A tyrosine on one helix is the only aromatic side chain in the site we study here, on the archaeal DNA-directed RNA polymerase subunit Rpo4. Around it lie hydrophobic and charged helical residues, and nearby runs an extended N-terminal strand. Our binder is a 66-residue minibinder.

Target sequence: MIGKKILDVKEVTLAEVKEILEMPSDIEMGFEQAKTLDYTKKMAKLSKEKSEELISELMSEIAKLNRAKAVKIADILPRKKEEIDQIFSKETYSLTEDEVNKIIEIVEKYRKA

Starting binder: QSIEYFDDKGRLRIVEKLELPNKIFFAFKAEKDEDGYTILVVQGYDKDKKPDEPEDSQFYIVKLEK

Predicted starting complex, target first:
């Protein structure tokens, strides 16, 4: 037994990273942690709870989405097809126009909150 | 790839091989959850070196055995 066993791995939003980094700690924050906290403060657009609601709705409505993509959508809140296409640019599949429109529609609900 | 973290006593610990889709990844924070499990915050990216800013990164929570 060389190292600690992994029980779970989950992709997480910038909002969740922000919450984790903002928790009180006995250990002084290192340079990388401080830099990442600054980034999440600038870029996280939704609360952790709203981000997870968005992720859940996206994955239930668009069958092609995995959690990694839903997390990216929740962090970026794309406004238009071009921004969505960039998120999927390295995939071997493409979204239909209906799927793109559904993503935009869902994202707009959460942006207005 | 293996990753390392410092436990609550400052000891360097090694995690079993972690497989992620990113080219490079590293843990930058370790914490204990409510049940006492260690949670690592891991940053992954697809470039050959760590970016100056966390842009284009994917973040993960990795839960370890007690």
């Amino acid at each position: 037994m060389i190292g600690k066993k992994i029980l779970d791995v989950k992709e997480v939003t910038l909002a969740e990273v922000k919450e984790i980094l903002e928790m009180p700690s006995d250990i002084e924050m290192g340079f990388e942690q401080a830099k990442t906290l600054d980034y999440t403060k600038k870029m996280a657009k939704l609360s952790k709870e709203k981000s997870e609601e968005l992720i859940s709705e996206l994955m239930s409505e668009i069958a092609k989405l995995n959690r990694a993509k839903a997390v990216k959508i929740a962090d970026i809140l794309p406004r238009k097809k071009e921004e969505i296409d960039q998120i999927f640019s390295k995939e071997t599949y493409s979204l239909t126009e209906d799927e793109v429109n559904k993503i935009i529609e869902i994202v707009e609900k959460y942006r207005k909150a | 790839q293996s990753i390392e973290y410092f436990d609550d006593k400052g000891r360097l610990r090694i995690v079993e091989k972690l497989e992620l889709p990113n080219k490079i990844f590293f843990a930058f924070k370790a914490e204990k959850d409510e049940d006492g499990y260690t949670i690592l915050v891991v940053q992954g990216y697809d470039k050959d070196k760590k970016p100056d800013e966390p842009e284009d990164s994917q973040f993960y929570i990795v839960k370890l055995e007690k």

The binder's fifth strand pairs with the target's strand, hydrogen bonding to the backbone of target residues L7, D8, K10 and V12. Binder F28 and F59 rest against the helices, and a binder loop passes over the tyrosine, target Y39.

Nothing here is measured in a lab: every structure and every effect comes from computational prediction. Each step mutates the baseline, meaning the best binder so far, and is compared with it.

## Step 1: F59Y

Binder F59, in the fifth strand, packs against target L14, V17 and T36 and shares a backbone hydrogen bond with V12. With F59Y, the design ranks about the same, so the baseline stays. Tyrosine keeps all of these contacts, which suggests that the site has room for a hydroxyl but no particular use for one.

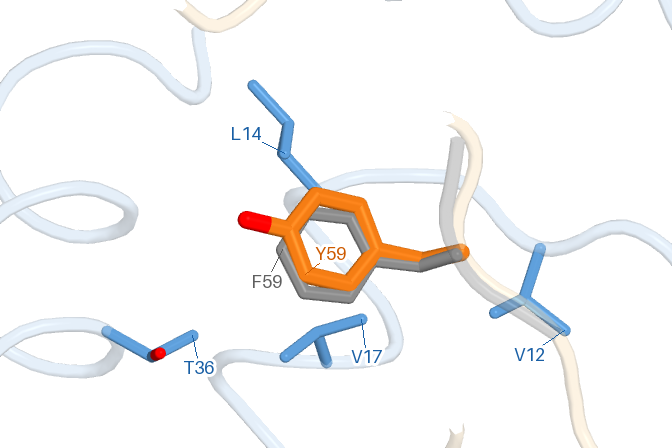
F59Y beside target V12, L14, V17 and T36, with the old side chain in gray, the new in orange and target residues in blue. Dashes in these pictures mark polar contacts in a single prediction; the description keeps to bonds found in a majority of the models.

## Step 2: Y37H/P54V

Binder Y37, in the fourth strand, touches target L7, while the loop residue P54 lies on target Y39. Predicted binding is essentially unchanged by Y37H/P54V, and neither mutation is kept. Histidine and valine take over the same partners, so each may be an adequate substitute, though opposing effects could also cancel.

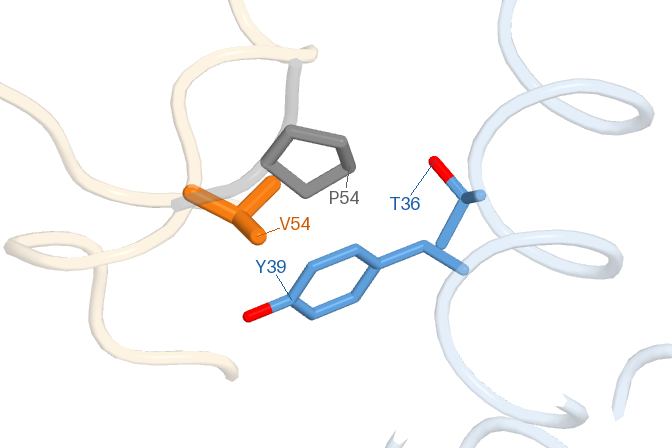
P54V, with target T36 and Y39.

## Step 3: F59H

F59H puts a smaller, more polar ring where the binder's phenylalanine meets target L14, V17 and T36. By the model, this design is no more or less likely to bind, and F59 stays. Histidine loses T36 but retains L14, V17 and the backbone bond to V12. Apparently, several kinds of flat ring can cover this patch.

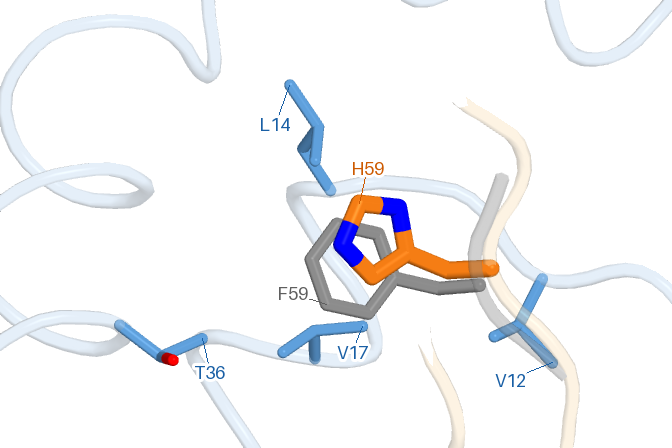
F59H, with target V12, L14, V17 and T36.

## Step 4: D52G

Binder D52 sits in a loop and hydrogen bonds to target K35 through its backbone. D52G is expected to leave affinity about where it is, and is not adopted. Glycine preserves the bond, as it can when no side chain is needed. Elsewhere, binder F25 and F26 reach target E32 while F28 loses some of its contact, with no apparent net benefit.

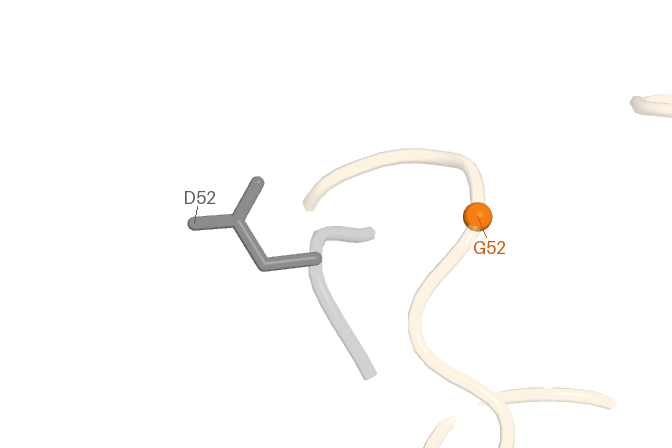
D52G, with the old binder laid onto the new pose and no target residue near enough to draw.

## Step 5: Q58N

Q58N shortens a fifth-strand side chain that packs on target E11. The mutant ranks level with the baseline, which stands. Asparagine leaves E11 and only grazes target K72, so the glutamine's contact probably contributes little.

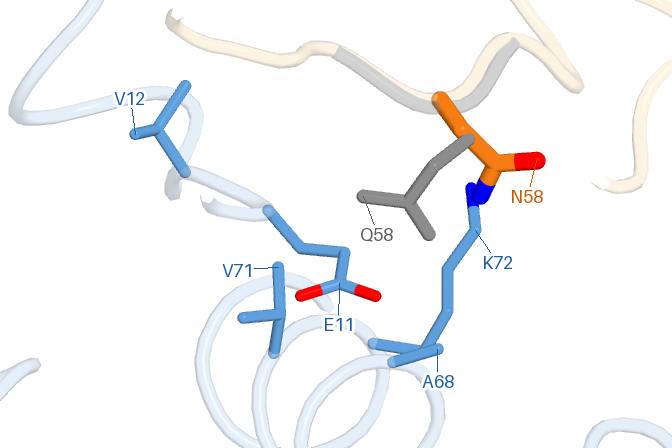
Q58N, with target E11, V12, A68, V71 and K72.

## Step 6: E16A

Binder E16, in a loop, lies along target K4 and K5 and forms a backbone hydrogen bond with K4. E16A is predicted to bind about as well, and we keep the glutamate. Alanine touches target I6 instead, and the backbone pairing with K4 passes from binder I14 and E16 to V15. This edge seems able to rearrange at little cost.

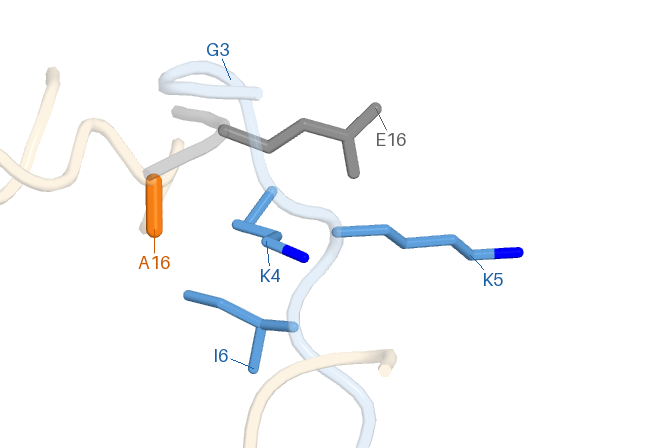
E16A, with target G3, K4, K5 and I6.

## Step 7: L64Y

Near the end of the fifth strand, binder L64 packs on target K4 and I6. The mutation L64Y ranks worse and is discarded. Tyrosine keeps those partners and adds target M1, but binder I14 and E16 lose their backbone bonds to K4, and V15 leaves I6. The larger ring may displace the target's N-terminal segment. Unlike in step 6, no new backbone bond compensates.

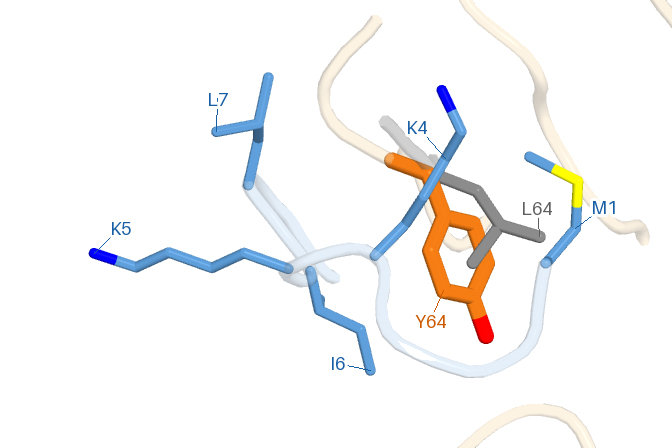
L64Y, with target M1, K4, K5, I6 and L7.

## Step 8: S57W

Binder S57, just before the fifth strand, hydrogen bonds to target K72 through its backbone. S57W is expected to reduce affinity, so serine remains. The bond survives, but the indole finds no packing partner, and binder F28 loses its backbone bond to target Q33. The bulky ring may disturb the fit while burying nothing useful.

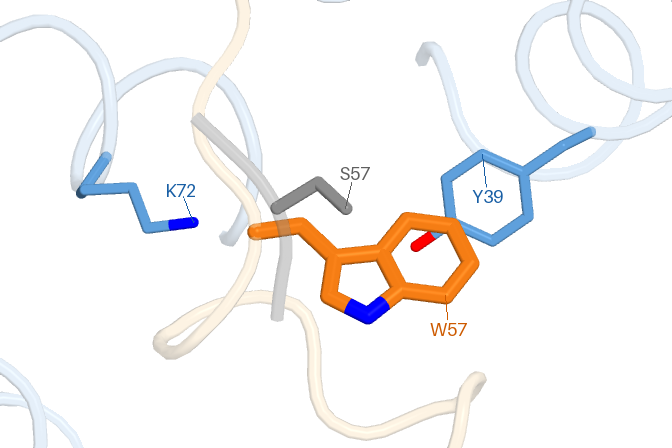
S57W, with target Y39 and K72.

## Step 9: I61A

Binder I61, midway along the fifth strand, packs on target V12 and I20 and pairs with the backbone of K10. I61A makes no clear difference to predicted binding and is not carried forward. Alanine holds the backbone bond but gives up the packing, while binder E31 comes to touch target I20. The strand pairing may be enough to tolerate a small nonpolar residue here.

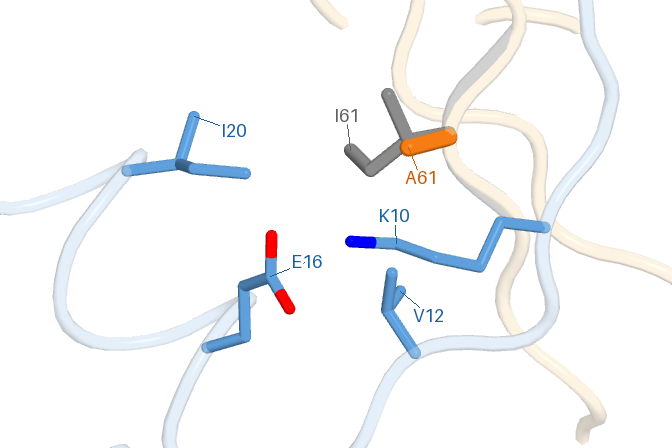
I61A, with target K10, V12, E16 and I20.

## Step 10: E31Y/P54L

Binder E31, in the third strand, only brushes target M23 and P24, and binder P54 rests on Y39. The double mutant E31Y/P54L is predicted to bind better and becomes the baseline.

Y31 packs on target I20 and M23, hydrophobic side chains that suit an aromatic ring more than a carboxylate. L54 keeps Y39 and extends to target K35, whose long aliphatic stem offers further packing surface. Both plausibly help, but neither mutation is tested alone, so we cannot divide the credit.

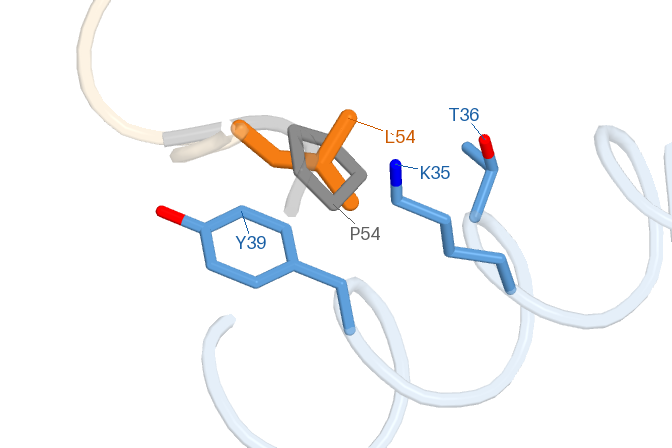
P54L, with target K35, T36 and Y39.

## Step 11: F59Y

We return to F59Y on the new baseline, where binder F59 still packs on target L14, V17 and T36. The ranking hardly moves, and phenylalanine stays. Tyrosine reproduces the packing and the backbone bond to V12, so the hydroxyl appears dispensable in both backgrounds.

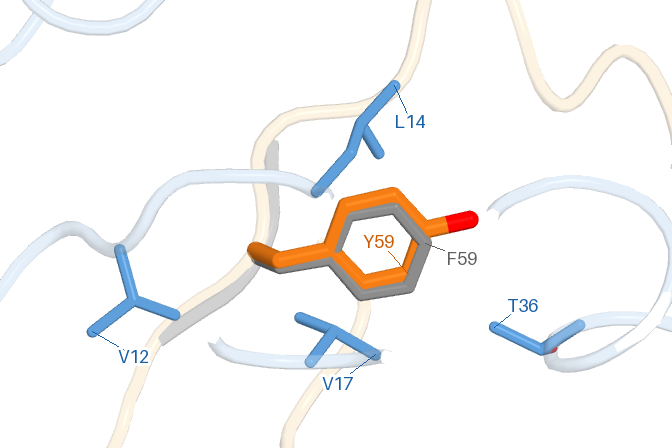
F59Y on the E31Y/P54L background, with target V12, L14, V17 and T36.

## Step 12: L20I

Binder L20 is a loop residue in marginal contact with target V9. By the model, L20I is more likely to bind, and it joins the baseline. The new isoleucine has no consistent target contact, although binder L18 now packs on V9 and binder V41 loses target I20. The contacts do not clearly explain the gain. Branching closer to the backbone might reshape the loop.

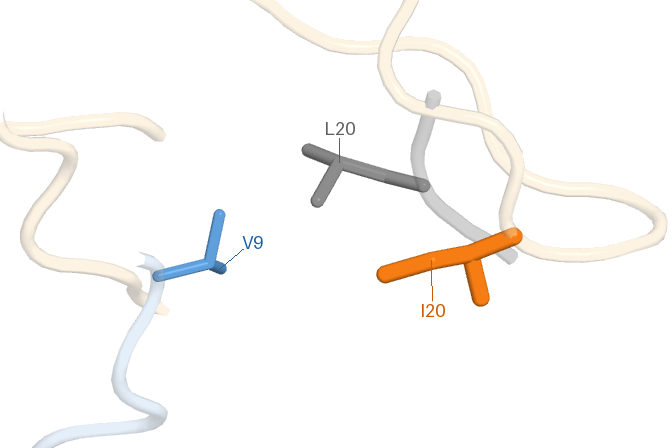
L20I, with target V9.

## Step 13: F28Y

Binder F28, in the third strand, packs among target L21, Q33 and T36, and its backbone hydrogen bonds to Q33. Adding a hydroxyl through F28Y gives a design that is predicted to bind worse, and it is dropped.

Tyrosine retains these contacts, while binder F26 loses target E32 and V41 regains target I20. One possible cost is partly burying a hydroxyl without a hydrogen bond partner. Notice that the same substitution is neutral at position 59: the surroundings matter as much as the residue.

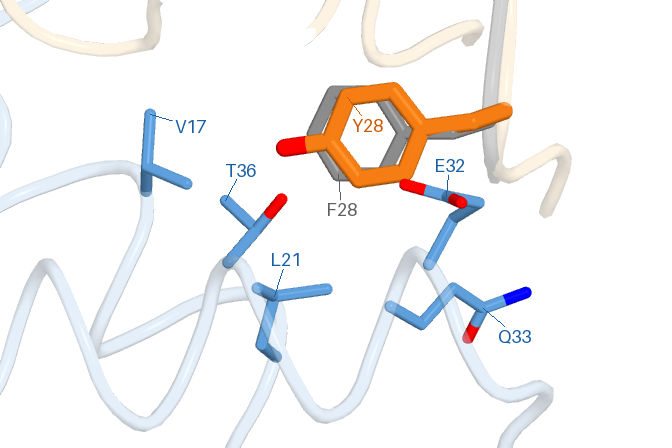
F28Y, with target V17, L21, E32, Q33 and T36.

## Step 14: P51R

Binder P51 sits in a loop, without lasting contact with the target. P51R is expected to enhance affinity and is carried forward. Arginine forms a salt bridge with target E32. Its long, positively charged side chain suits this helical glutamate and probably accounts for the gain, though removing proline may also free the loop.

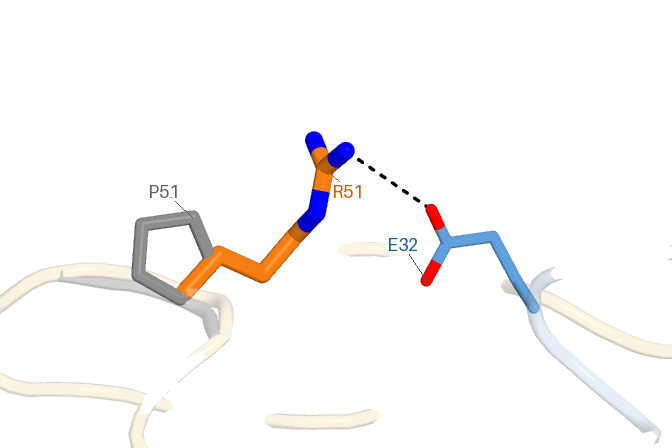
P51R, with target E32.

## Step 15: Y60F

Y60F removes the hydroxyl from a fifth-strand ring that lies on target V9 and E11. The design ranks on a par with the baseline, so Y60 is retained. Phenylalanine keeps E11 but loses V9, and binder Q58 picks up target A68. The hydroxyl does not seem essential.

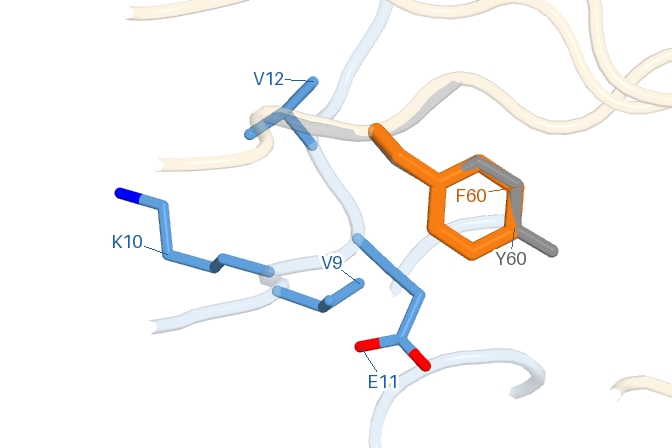
Y60F, with target V9, K10, E11 and V12.

## Step 16: F6Y/Y60F

Binder F6, in the first strand, has no regular target contact, whereas Y60 packs on target V9 and E11. Together, F6Y/Y60F make the design less likely to bind, by the model, and the baseline holds.

F60 touches both V9 and E11, binder Q58 gains a hydrogen bond to the backbone of target A68, and Y6 stays off the interface, so the contacts do not explain the decline. Since Y60F alone is neutral, suspicion falls on F6Y or the combination, perhaps through the binder's own fold.

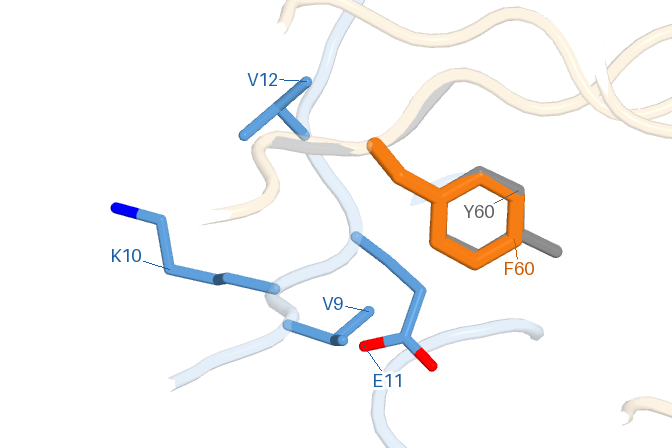
Y60F within F6Y/Y60F, with target V9, K10, E11 and V12.

## Step 17: I61N

I61N places a polar amide where the binder's isoleucine packs on target V12 and I20. This design ranks worse and is set aside. Asparagine keeps V12 and the backbone bond to K10 and adds a hydrogen bond to target E16, but loses target I20. Elsewhere, binder D48 loses its salt bridge with target K90.

Alanine is tolerated here on the earlier baseline, so lost packing alone is an unlikely explanation. More probably, the amide is costly to bury on a hydrophobic patch.

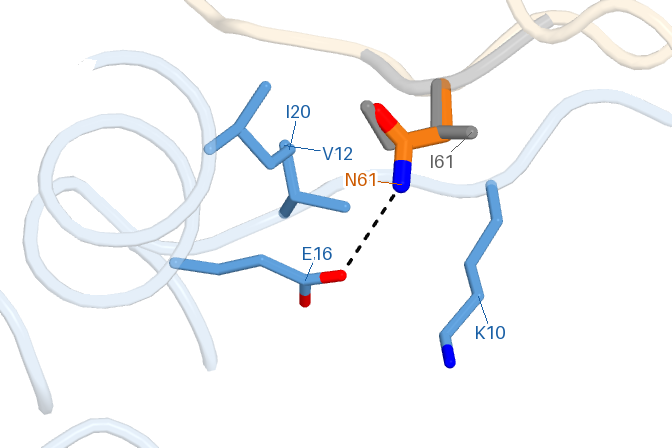
I61N, with target K10, V12, E16 and I20.

## The final design

The best design carries L20I/E31Y/P51R/P54L. It ranks far better than the start, and its interface is predicted with confidence.

Final binder: QSIEYFDDKGRLRIVEKLEIPNKIFFAFKAYKDEDGYTILVVQGYDKDKKRDELEDSQFYIVKLEK

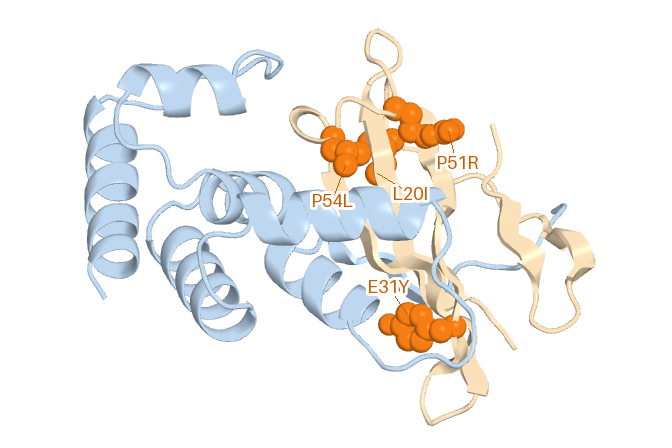
The final complex, with the target in pale blue, the binder in pale orange and the side chains that differ from the start as orange spheres.

## What this target wants

The predictions favor a binder built on strand pairing. Binder positions 59, 61, 63 and 65 bond to the target backbone from V12 back to K5, while positions 14 and 16 hold target K4.

Against the helices, they favor mostly nonpolar surfaces: phenylalanine at binder position 28, a ring at 59 (phenylalanine, tyrosine or histidine), and a nonpolar residue at 61, where even alanine serves. Tyrosine at 31, over target I20 and M23, and leucine at 54, on target Y39, are favored as a pair. Arginine at 51 complements target E32, and binder D46 and D48 form modelled salt bridges with target K90. Isoleucine is preferred to leucine at binder position 20, for reasons that remain unclear.

The predictions argue against a hydroxyl on the ring at binder position 28, asparagine at 61, bulky aromatics such as tryptophan at 57 or tyrosine at 64, and the F6Y/Y60F combination. They favor extending packing and charge pairing at the rim while leaving the backbone pairing intact.